Nanobody substitutions against a bacterial HEAT repeat protein

The site on this bacterial HEAT repeat domain-containing protein posed a problem of mixed chemistry. Its helices displayed methionines, branched hydrocarbon side chains and a tyrosine among amides and charged groups, so a nanobody had to cover greasy surface without leaving buried polar atoms unpaired. Nothing here was measured, and every structure and outcome is a prediction.

Target sequence: MVFNLLKNESASQRIQAVNYSEELSSPDSEIIEALINTLNSDKSTNVRLAAVYSLARFKTNNKVKNAFIETLNKQDDPMIQIVIINILVEMEEVKAVDELQDLLRNKDLNEQVKKQAEMGVEVLS

Starting nanobody: QVQLVESGGGLVQPGRSLRLSCAASGYPFSLNGMAWYRQAPGKQRELVASILVLGTTKYADSVKGRFTISRDNGKNTVYLQMNSLKPEDTAVYYCNVLYLEYWGQGTQVTVSS

This is the structural model for those sequences.
């Protein structure tokens, strides 16, 4: 079961659970919530990245879009930040602009993340 | 350090095909969109095709139906398949990390009798 594997001590097993969730044609809201929790709280960057790609399949789901916006300033890994910015731009999610501007106020922001966020603000405004 | 290396250009007759490749390194390839631009002599550089992180593609009207952009994240490579080439397609073709100022050196495509 996907929920049990998402709690596995092994990061590689948790990634496998995320990948199995992609085989579901119409995952219910519990699966989406579990993936959002994985994105927000998993200790492994690779597990969080897998969750990003799995959730991104739901391009028009408002819960997923809001989760990407809300997690952006909570993530500290540049790879996660960069991919979420690029996904929000591809989704044309104009509500992300305020959050991207908040991110740009961080003077210690990774230089590549800064470039991505500046691009995101320009494209989405 | 970001590096983009284009290849596959050449001289071809009208109606023939070419496949351009762009090998990327020095950045997380799979996290970014990629684009092909071209610049003909005396003209401004123009977008030809783009492919976004989730696979969405866009094409200039002048190449729709003839060109196909694709990517292979396992090889860090983006491709441009160019079919039914016309003299108007003659240009230097550049690969670009979409929305950023990372460019390759370009590869010349010449379509001529």
């Amino acid at each position: 079961m996907v929920f049990n594997l998402l709690k596995n001590e092994s990061a590689s097993q948790r990634i496998q659970a995320v990948n199995y969730s992609e085989e579901l044609s119409s995952p219910d809201s519990e699966i989406i919530e579990a993936l959002i929790n994985t994105l927000n709280s998993d200790k492994s960057t690779n597990v969080r990245l897998a969750a990003v790609y799995s959730l991104a399949r739901f391009k028009t789901n408002n819960k997923v879009k809001n989760a990407f916006i809300e997690t952006l300033n909570k993530q500290d890994d540049p790879m996660i930040q960069i991919v979420i910015i690029n996904i929000l731009v591809e989704m044309e999610e104009v509500k992300a602009v305020d959050e991207l501007q908040d991110l740009l106020r961080n003077k210690d922001l990774n230089e590549q993340v800064k470039k991505q966020a500046e691009m995101g603000v320009e494209v989405l405004s | 350090q970001v590096q983009l290396v284009e290849s596959g250009g050449g001289l071809v007759q009208p109606g023939r095909s070419l496949r351009l490749s762009c090998a990327a390194s020095g950045y997380p390839f799979s996290l970014n969109g990629m684009a092909w631009y071209r610049q003909a002599p005396g003209k401004q550089r123009e977008l030809v095709a783009s492919i976004l992180v989730l696979g969405t593609t866009k094409y200039a009207d002048s190449v729709k139906g003839r060109f196909t952009i694709s990517r292979d994240n396992g090889k860090n490579t983006v491709y441009l398949q160019m079919n039914s080439l016309k003299p108007e397609d003659t240009a230097v073709y550049y690969c670009n990390v979409l929305y950023l100022e990372y460019w390759g050196q370009g590869t010349q495509v010449t379509v001529s009798s």

Residues are numbered sequentially along each chain, not by an antibody scheme. Each substitution was made in the binder, on the running best, which was at first the starting design.

Trial 1, L54V, sharply decreased predicted affinity. In CDR2, L54 had rested against target A56, K59, I87 and E90, its backbone hydrogen-bonded to E90. The variant could not be placed reliably, perhaps because valine was too short to fill that space.

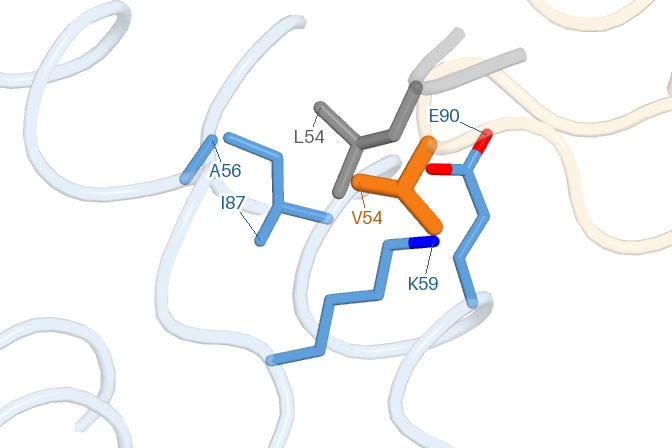
L54V beside target A56, K59, I87 and E90, with the old side chain gray, the new one orange and target residues blue. Only one of the repeated predictions is pictured each time, with dashes for its possible hydrogen bonds; the text goes by what most predictions agree on, which may be fewer bonds.

In trial 2, Y99R ranked far lower. The CDR3 tyrosine had covered target V89, M119 and V123, a nonpolar patch probably ill suited to a charge. No dependable binding geometry emerged for the arginine variant.

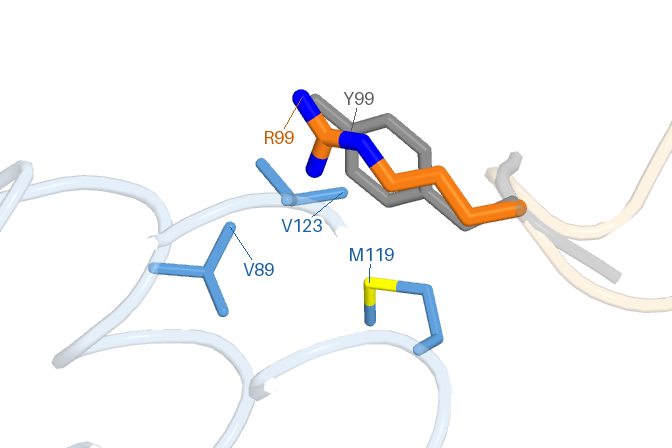
Y99R with target V89, M119 and V123.

Trial 3, L52A, increased predicted affinity and became the running best. This CDR2 position touched target E90 before and after, but binder G55 gained a backbone hydrogen bond to E90, and binder V53 now met target I87. The smaller side chain may have let the loop settle closer.

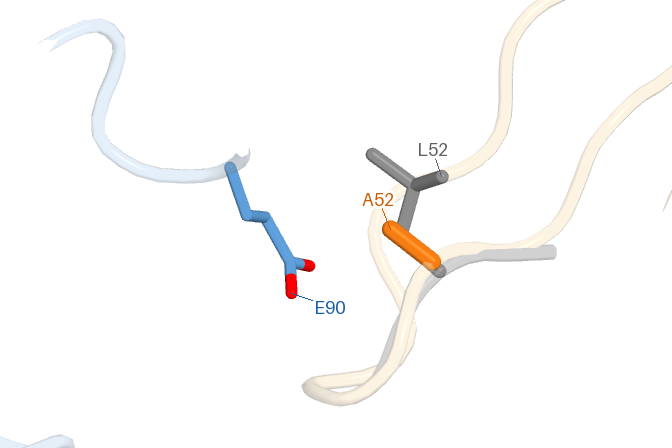
L52A with target E90.

With L31I in trial 4, the modelled interaction got stronger, and the substitution was kept. In CDR1, leucine had contacted target L49, M79 and V83. Isoleucine exchanged L49 for I82 and retained the backbone hydrogen bond to target N86. In CDR3, L100 also reached target Q116 and Y102 hydrogen-bonded to target Q112, suggesting a small shift in how the nanobody sat.

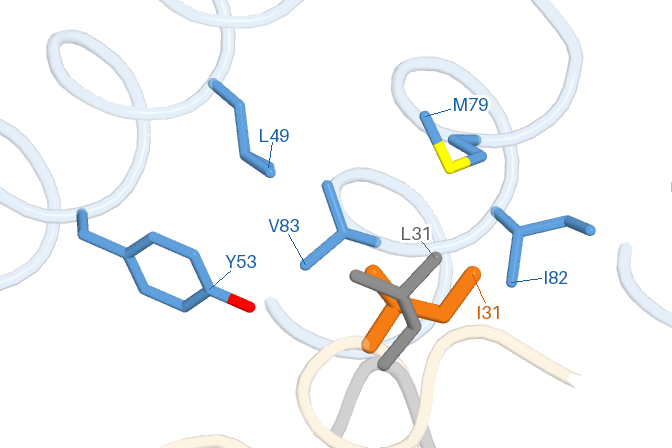
L31I with target L49, Y53, M79, I82 and V83.

The predicted effect of Y99A, in trial 5, was negative. Alanine still touched target M119 but no longer V89 or V123, as might be expected without the ring. Binder V53 and L100 also parted from target I87 and Q116, respectively.

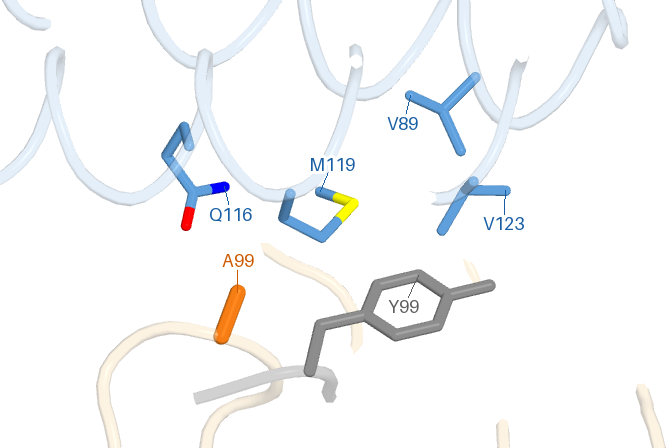
Y99A with target V89, Q116, M119 and V123.

Trial 6, I31Y, was expected to reduce affinity greatly. Tyrosine kept target M79, V83 and the backbone bond to N86, but lay against L49 and Y53 instead of I82, while binder L100 lost target Q116. The ring was probably too bulky to sit where isoleucine had.

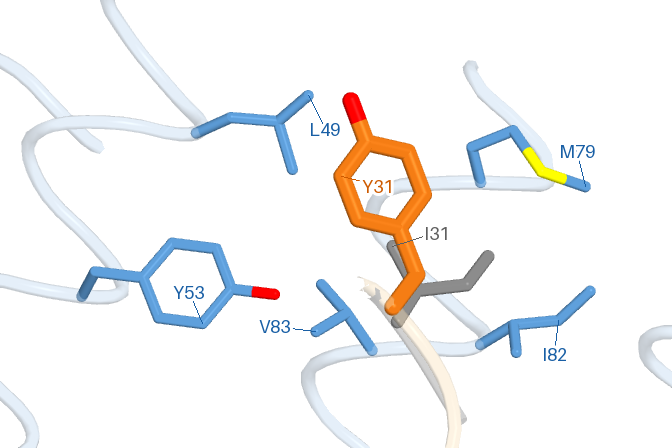
I31Y with target L49, Y53, M79, I82 and V83.

In trial 7, V53H ranked far below the running best. The CDR2 valine had nestled against target N86 and I87, with a backbone hydrogen bond to E90. The variant's placement was uncertain, so a poor fit of the larger, polar ring is only an inference.

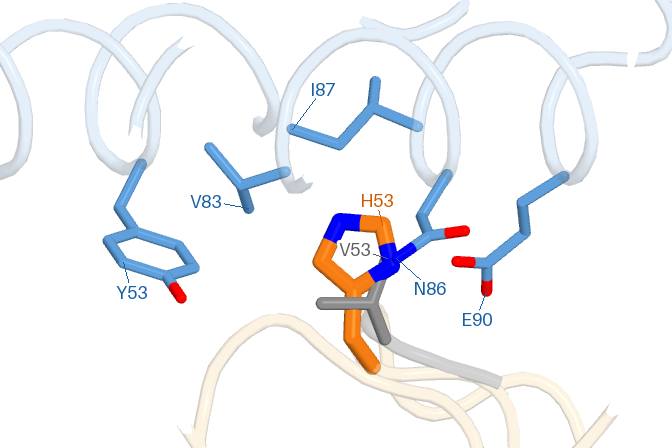
V53H laid onto the earlier design's pose, with target Y53, V83, N86, I87 and E90.

Trial 8 applied Y99R to the current running best, and predicted affinity fell steeply. Arginine reached target M119 and V123 but not V89, and the CDR3 contacts with target Q112 and Q116 disappeared. A flexible, charged chain seemed a poor replacement for a flat ring.

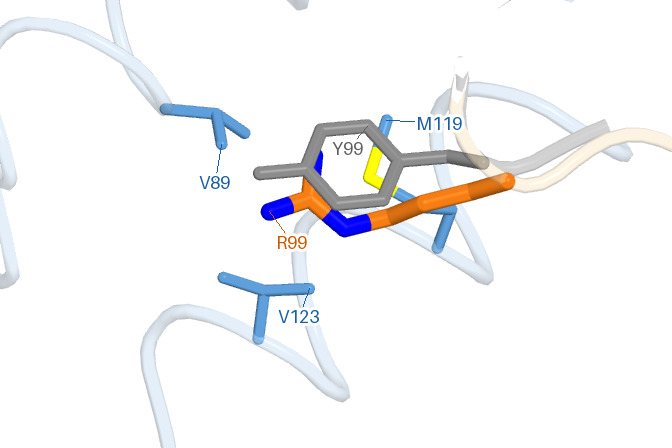
Y99R with target V89, M119 and V123.

Y99I, in trial 9, made the modelled interaction much weaker. Isoleucine kept target M119 but met K115 and Q116 in place of V89 and V123. Binder V53, L100 and Y102 lost target I87, Q116 and Q112, respectively. Hydrophobicity alone was apparently insufficient without tyrosine's reach and shape.

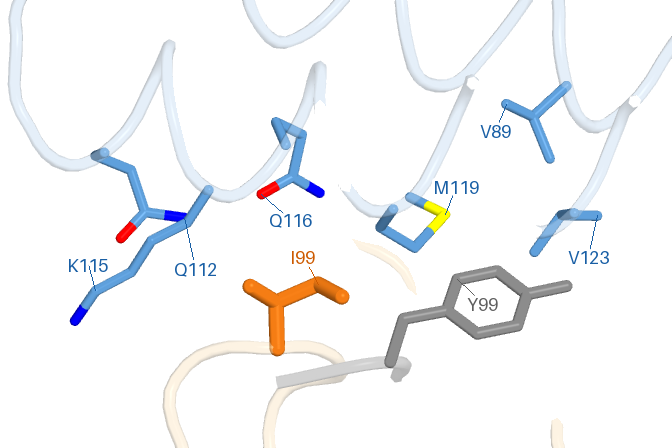
Y99I with target V89, Q112, K115, Q116, M119 and V123.

Trial 10, Y102F, ranked lower. Removing the hydroxyl eliminated the hydrogen bond to target Q112 and left only a glancing contact, which plausibly explained the decline. Binder L54 also drew away from target K59, and binder L100 from target Q116.

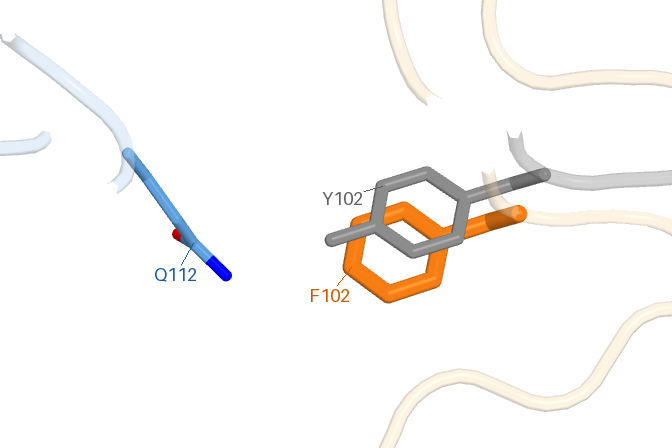
Y102F with target Q112.

In trial 11, L54N had a strongly negative predicted effect, and no trustworthy complex was obtained. Asparagine is close to leucine in size, but its amide was probably a poor partner for nonpolar target A56 and I87.

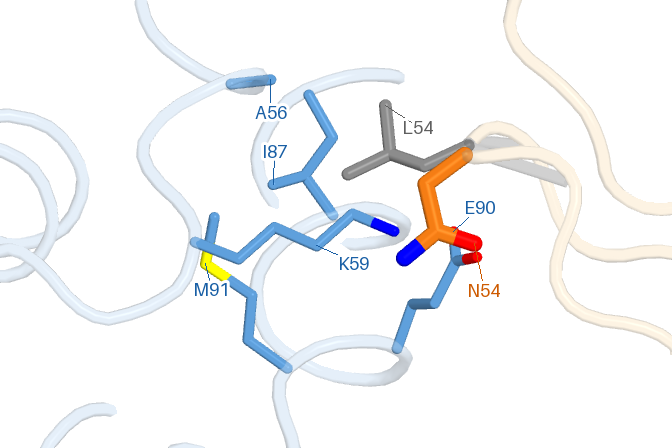
L54N laid onto the earlier design's pose, with target A56, K59, I87, E90 and M91.

Trial 12, L54F, greatly decreased predicted affinity and left the binding geometry unresolved. Phenylalanine preserved the nonpolar character, so the result suggested that the space by target A56 and I87 selected for size and shape too.

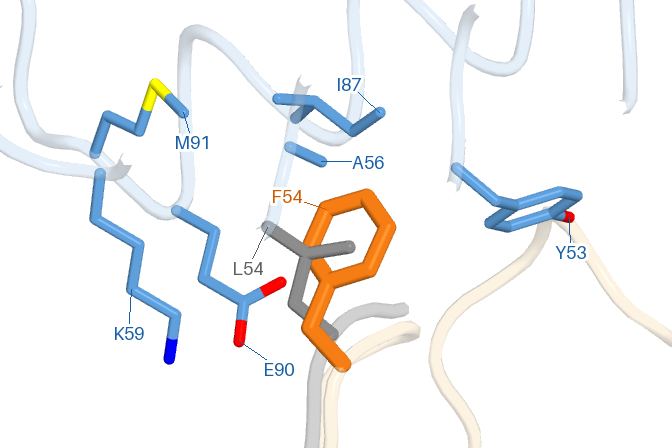
L54F laid onto the earlier design's pose, with target Y53, A56, K59, I87, E90 and M91.

I31V, in trial 13, was expected to reduce affinity. Valine retained target M79, I82, V83 and the backbone bond to N86, so its own contacts did not explain the result. It may have filled the space less fully, and binder L54 and L100 lost target K59 and Q116, respectively.

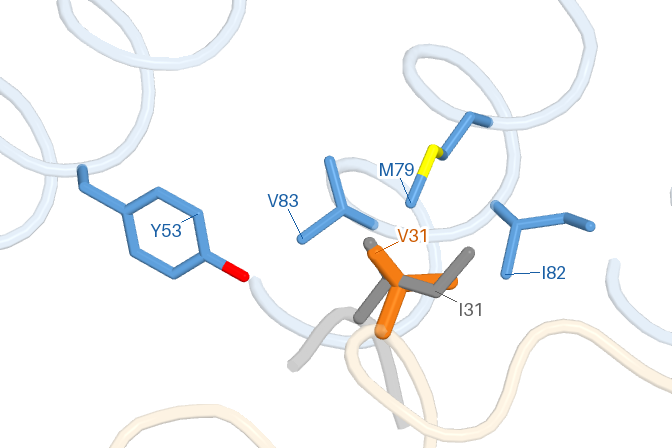
I31V with target Y53, M79, I82 and V83.

In trial 14, N32Y ranked higher and was carried forward. The CDR1 asparagine, hydrogen-bonded to target N86 in the starting design, by now only grazed I82, N86 and Q116. Tyrosine pressed against target I82. That nonpolar contact may have outweighed binder V53 losing target N86 and I87, and binder L100 losing target Q116.

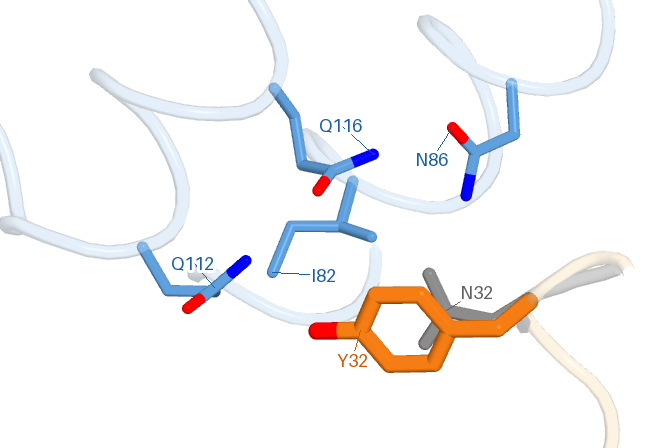
N32Y with target I82, N86, Q112 and Q116.

Trial 15, K58R, left predicted affinity about the same and was not kept. The CDR2 lysine had scarcely reached target E92, whereas arginine formed a salt bridge with it. Binder L54 and L100 also gained target Y53 and Q116, respectively. The contacts did not explain the tie, although exposed salt bridges often contribute little.

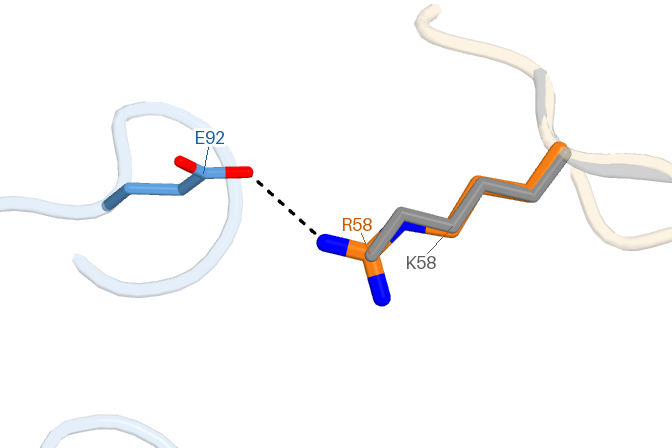
K58R with target E92.

With I31E in trial 16, the modelled interaction got far weaker, and the nanobody could not be positioned with confidence. Burying a carboxylate among target M79, I82 and V83 would probably have cost its hydration with little in return.

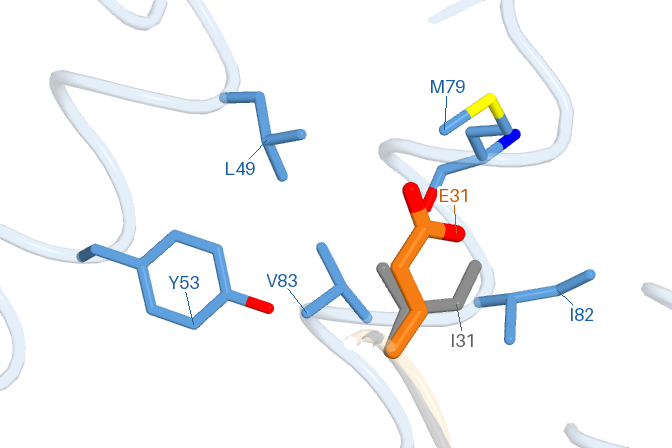
I31E laid onto the earlier design's pose, with target L49, Y53, M79, I82 and V83.

Trial 17, Y32D, ranked much lower. Aspartate traded the packing against target I82 for a hydrogen bond to N86. Binder V53 regained target N86 and I87, while binder L54 lost target K59. The gains apparently could not pay for removing the ring and bringing a charge near nonpolar surface.

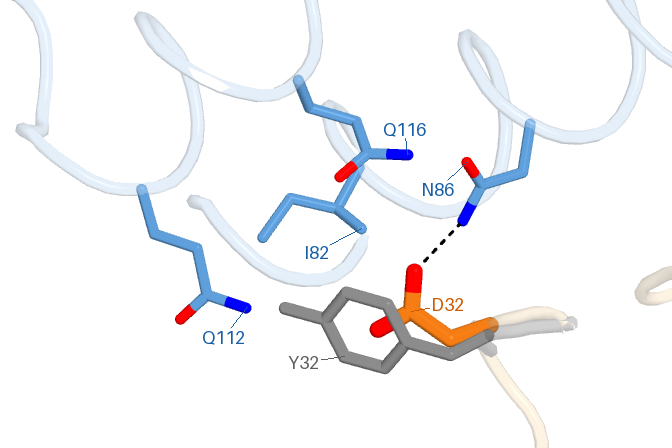
Y32D with target I82, N86, Q112 and Q116.

In trial 18, L54V was made on the updated running best and had a large negative predicted effect. As before, no reliable complex emerged, suggesting that the intervening substitutions had not relaxed the preference for leucine.

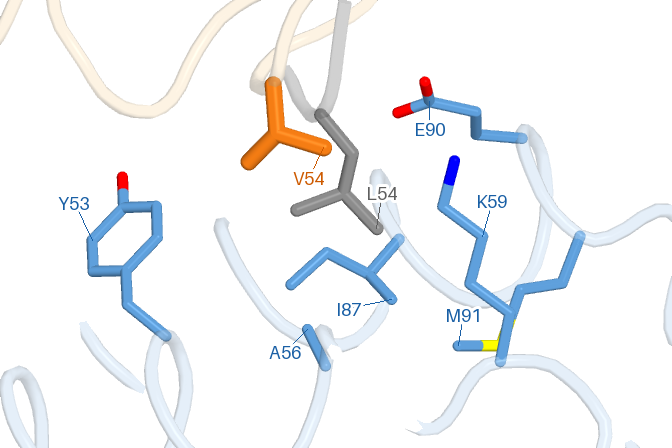
L54V laid onto the earlier design's pose, with target Y53, A56, K59, I87, E90 and M91.

Trial 19, S30I, was expected to enhance affinity and became the running best. The CDR1 serine had offered target Y53 only a backbone hydrogen bond. Isoleucine kept that bond and also leaned against Y53, a nonpolar contact that probably accounted for the gain. Binder V53 recovered target I87, while binder L54 lost target K59.

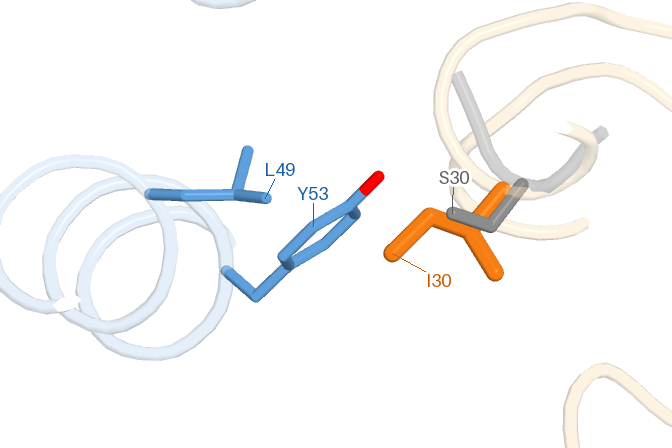
S30I with target L49 and Y53.

The best design overall carried S30I+L31I+N32Y+L52A. It ranked far higher than the start, and its interface was predicted with confidence.

Final nanobody: QVQLVESGGGLVQPGRSLRLSCAASGYPFIIYGMAWYRQAPGKQRELVASIAVLGTTKYADSVKGRFTISRDNGKNTVYLQMNSLKPEDTAVYYCNVLYLEYWGQGTQVTVSS

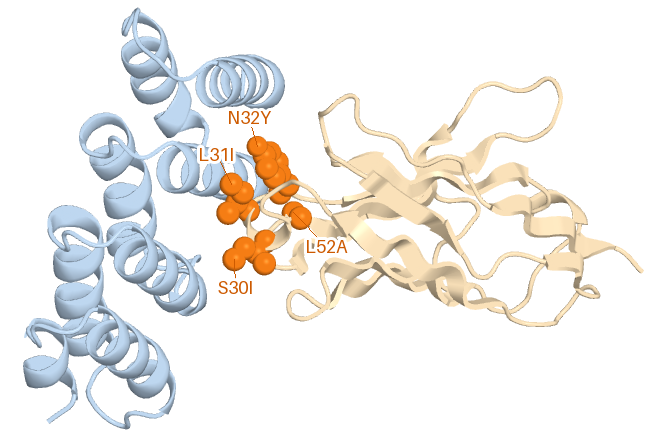
The whole final complex, with the target pale blue, the binder pale orange and side chains that differ from the start as orange spheres.

The predictions favored closely fitted nonpolar side chains around backbone hydrogen bonds. In CDR1, that meant isoleucine at binder position 30 against target Y53, isoleucine at 31 against target M79, I82 and V83, and tyrosine at 32 against target I82. In CDR2, they favored a small residue at 52, valine at 53 and leucine at 54, with the backbone of binder residues 53 to 56 and the T56 hydroxyl hydrogen-bonding to target E90. In CDR3, tyrosine at 99 spanned target V89, M119 and V123. Tyrosine was also preferred to phenylalanine at binder position 102, although its bond to target Q112 was not part of the final interface.

The predictions argued against the charged residues tried at binder positions 31, 32 and 99, rings at 31, 53 and 54, a polar amide at 54, and smaller side chains at 31, 54 and 99. An added salt bridge to target E92 brought no clear predicted benefit.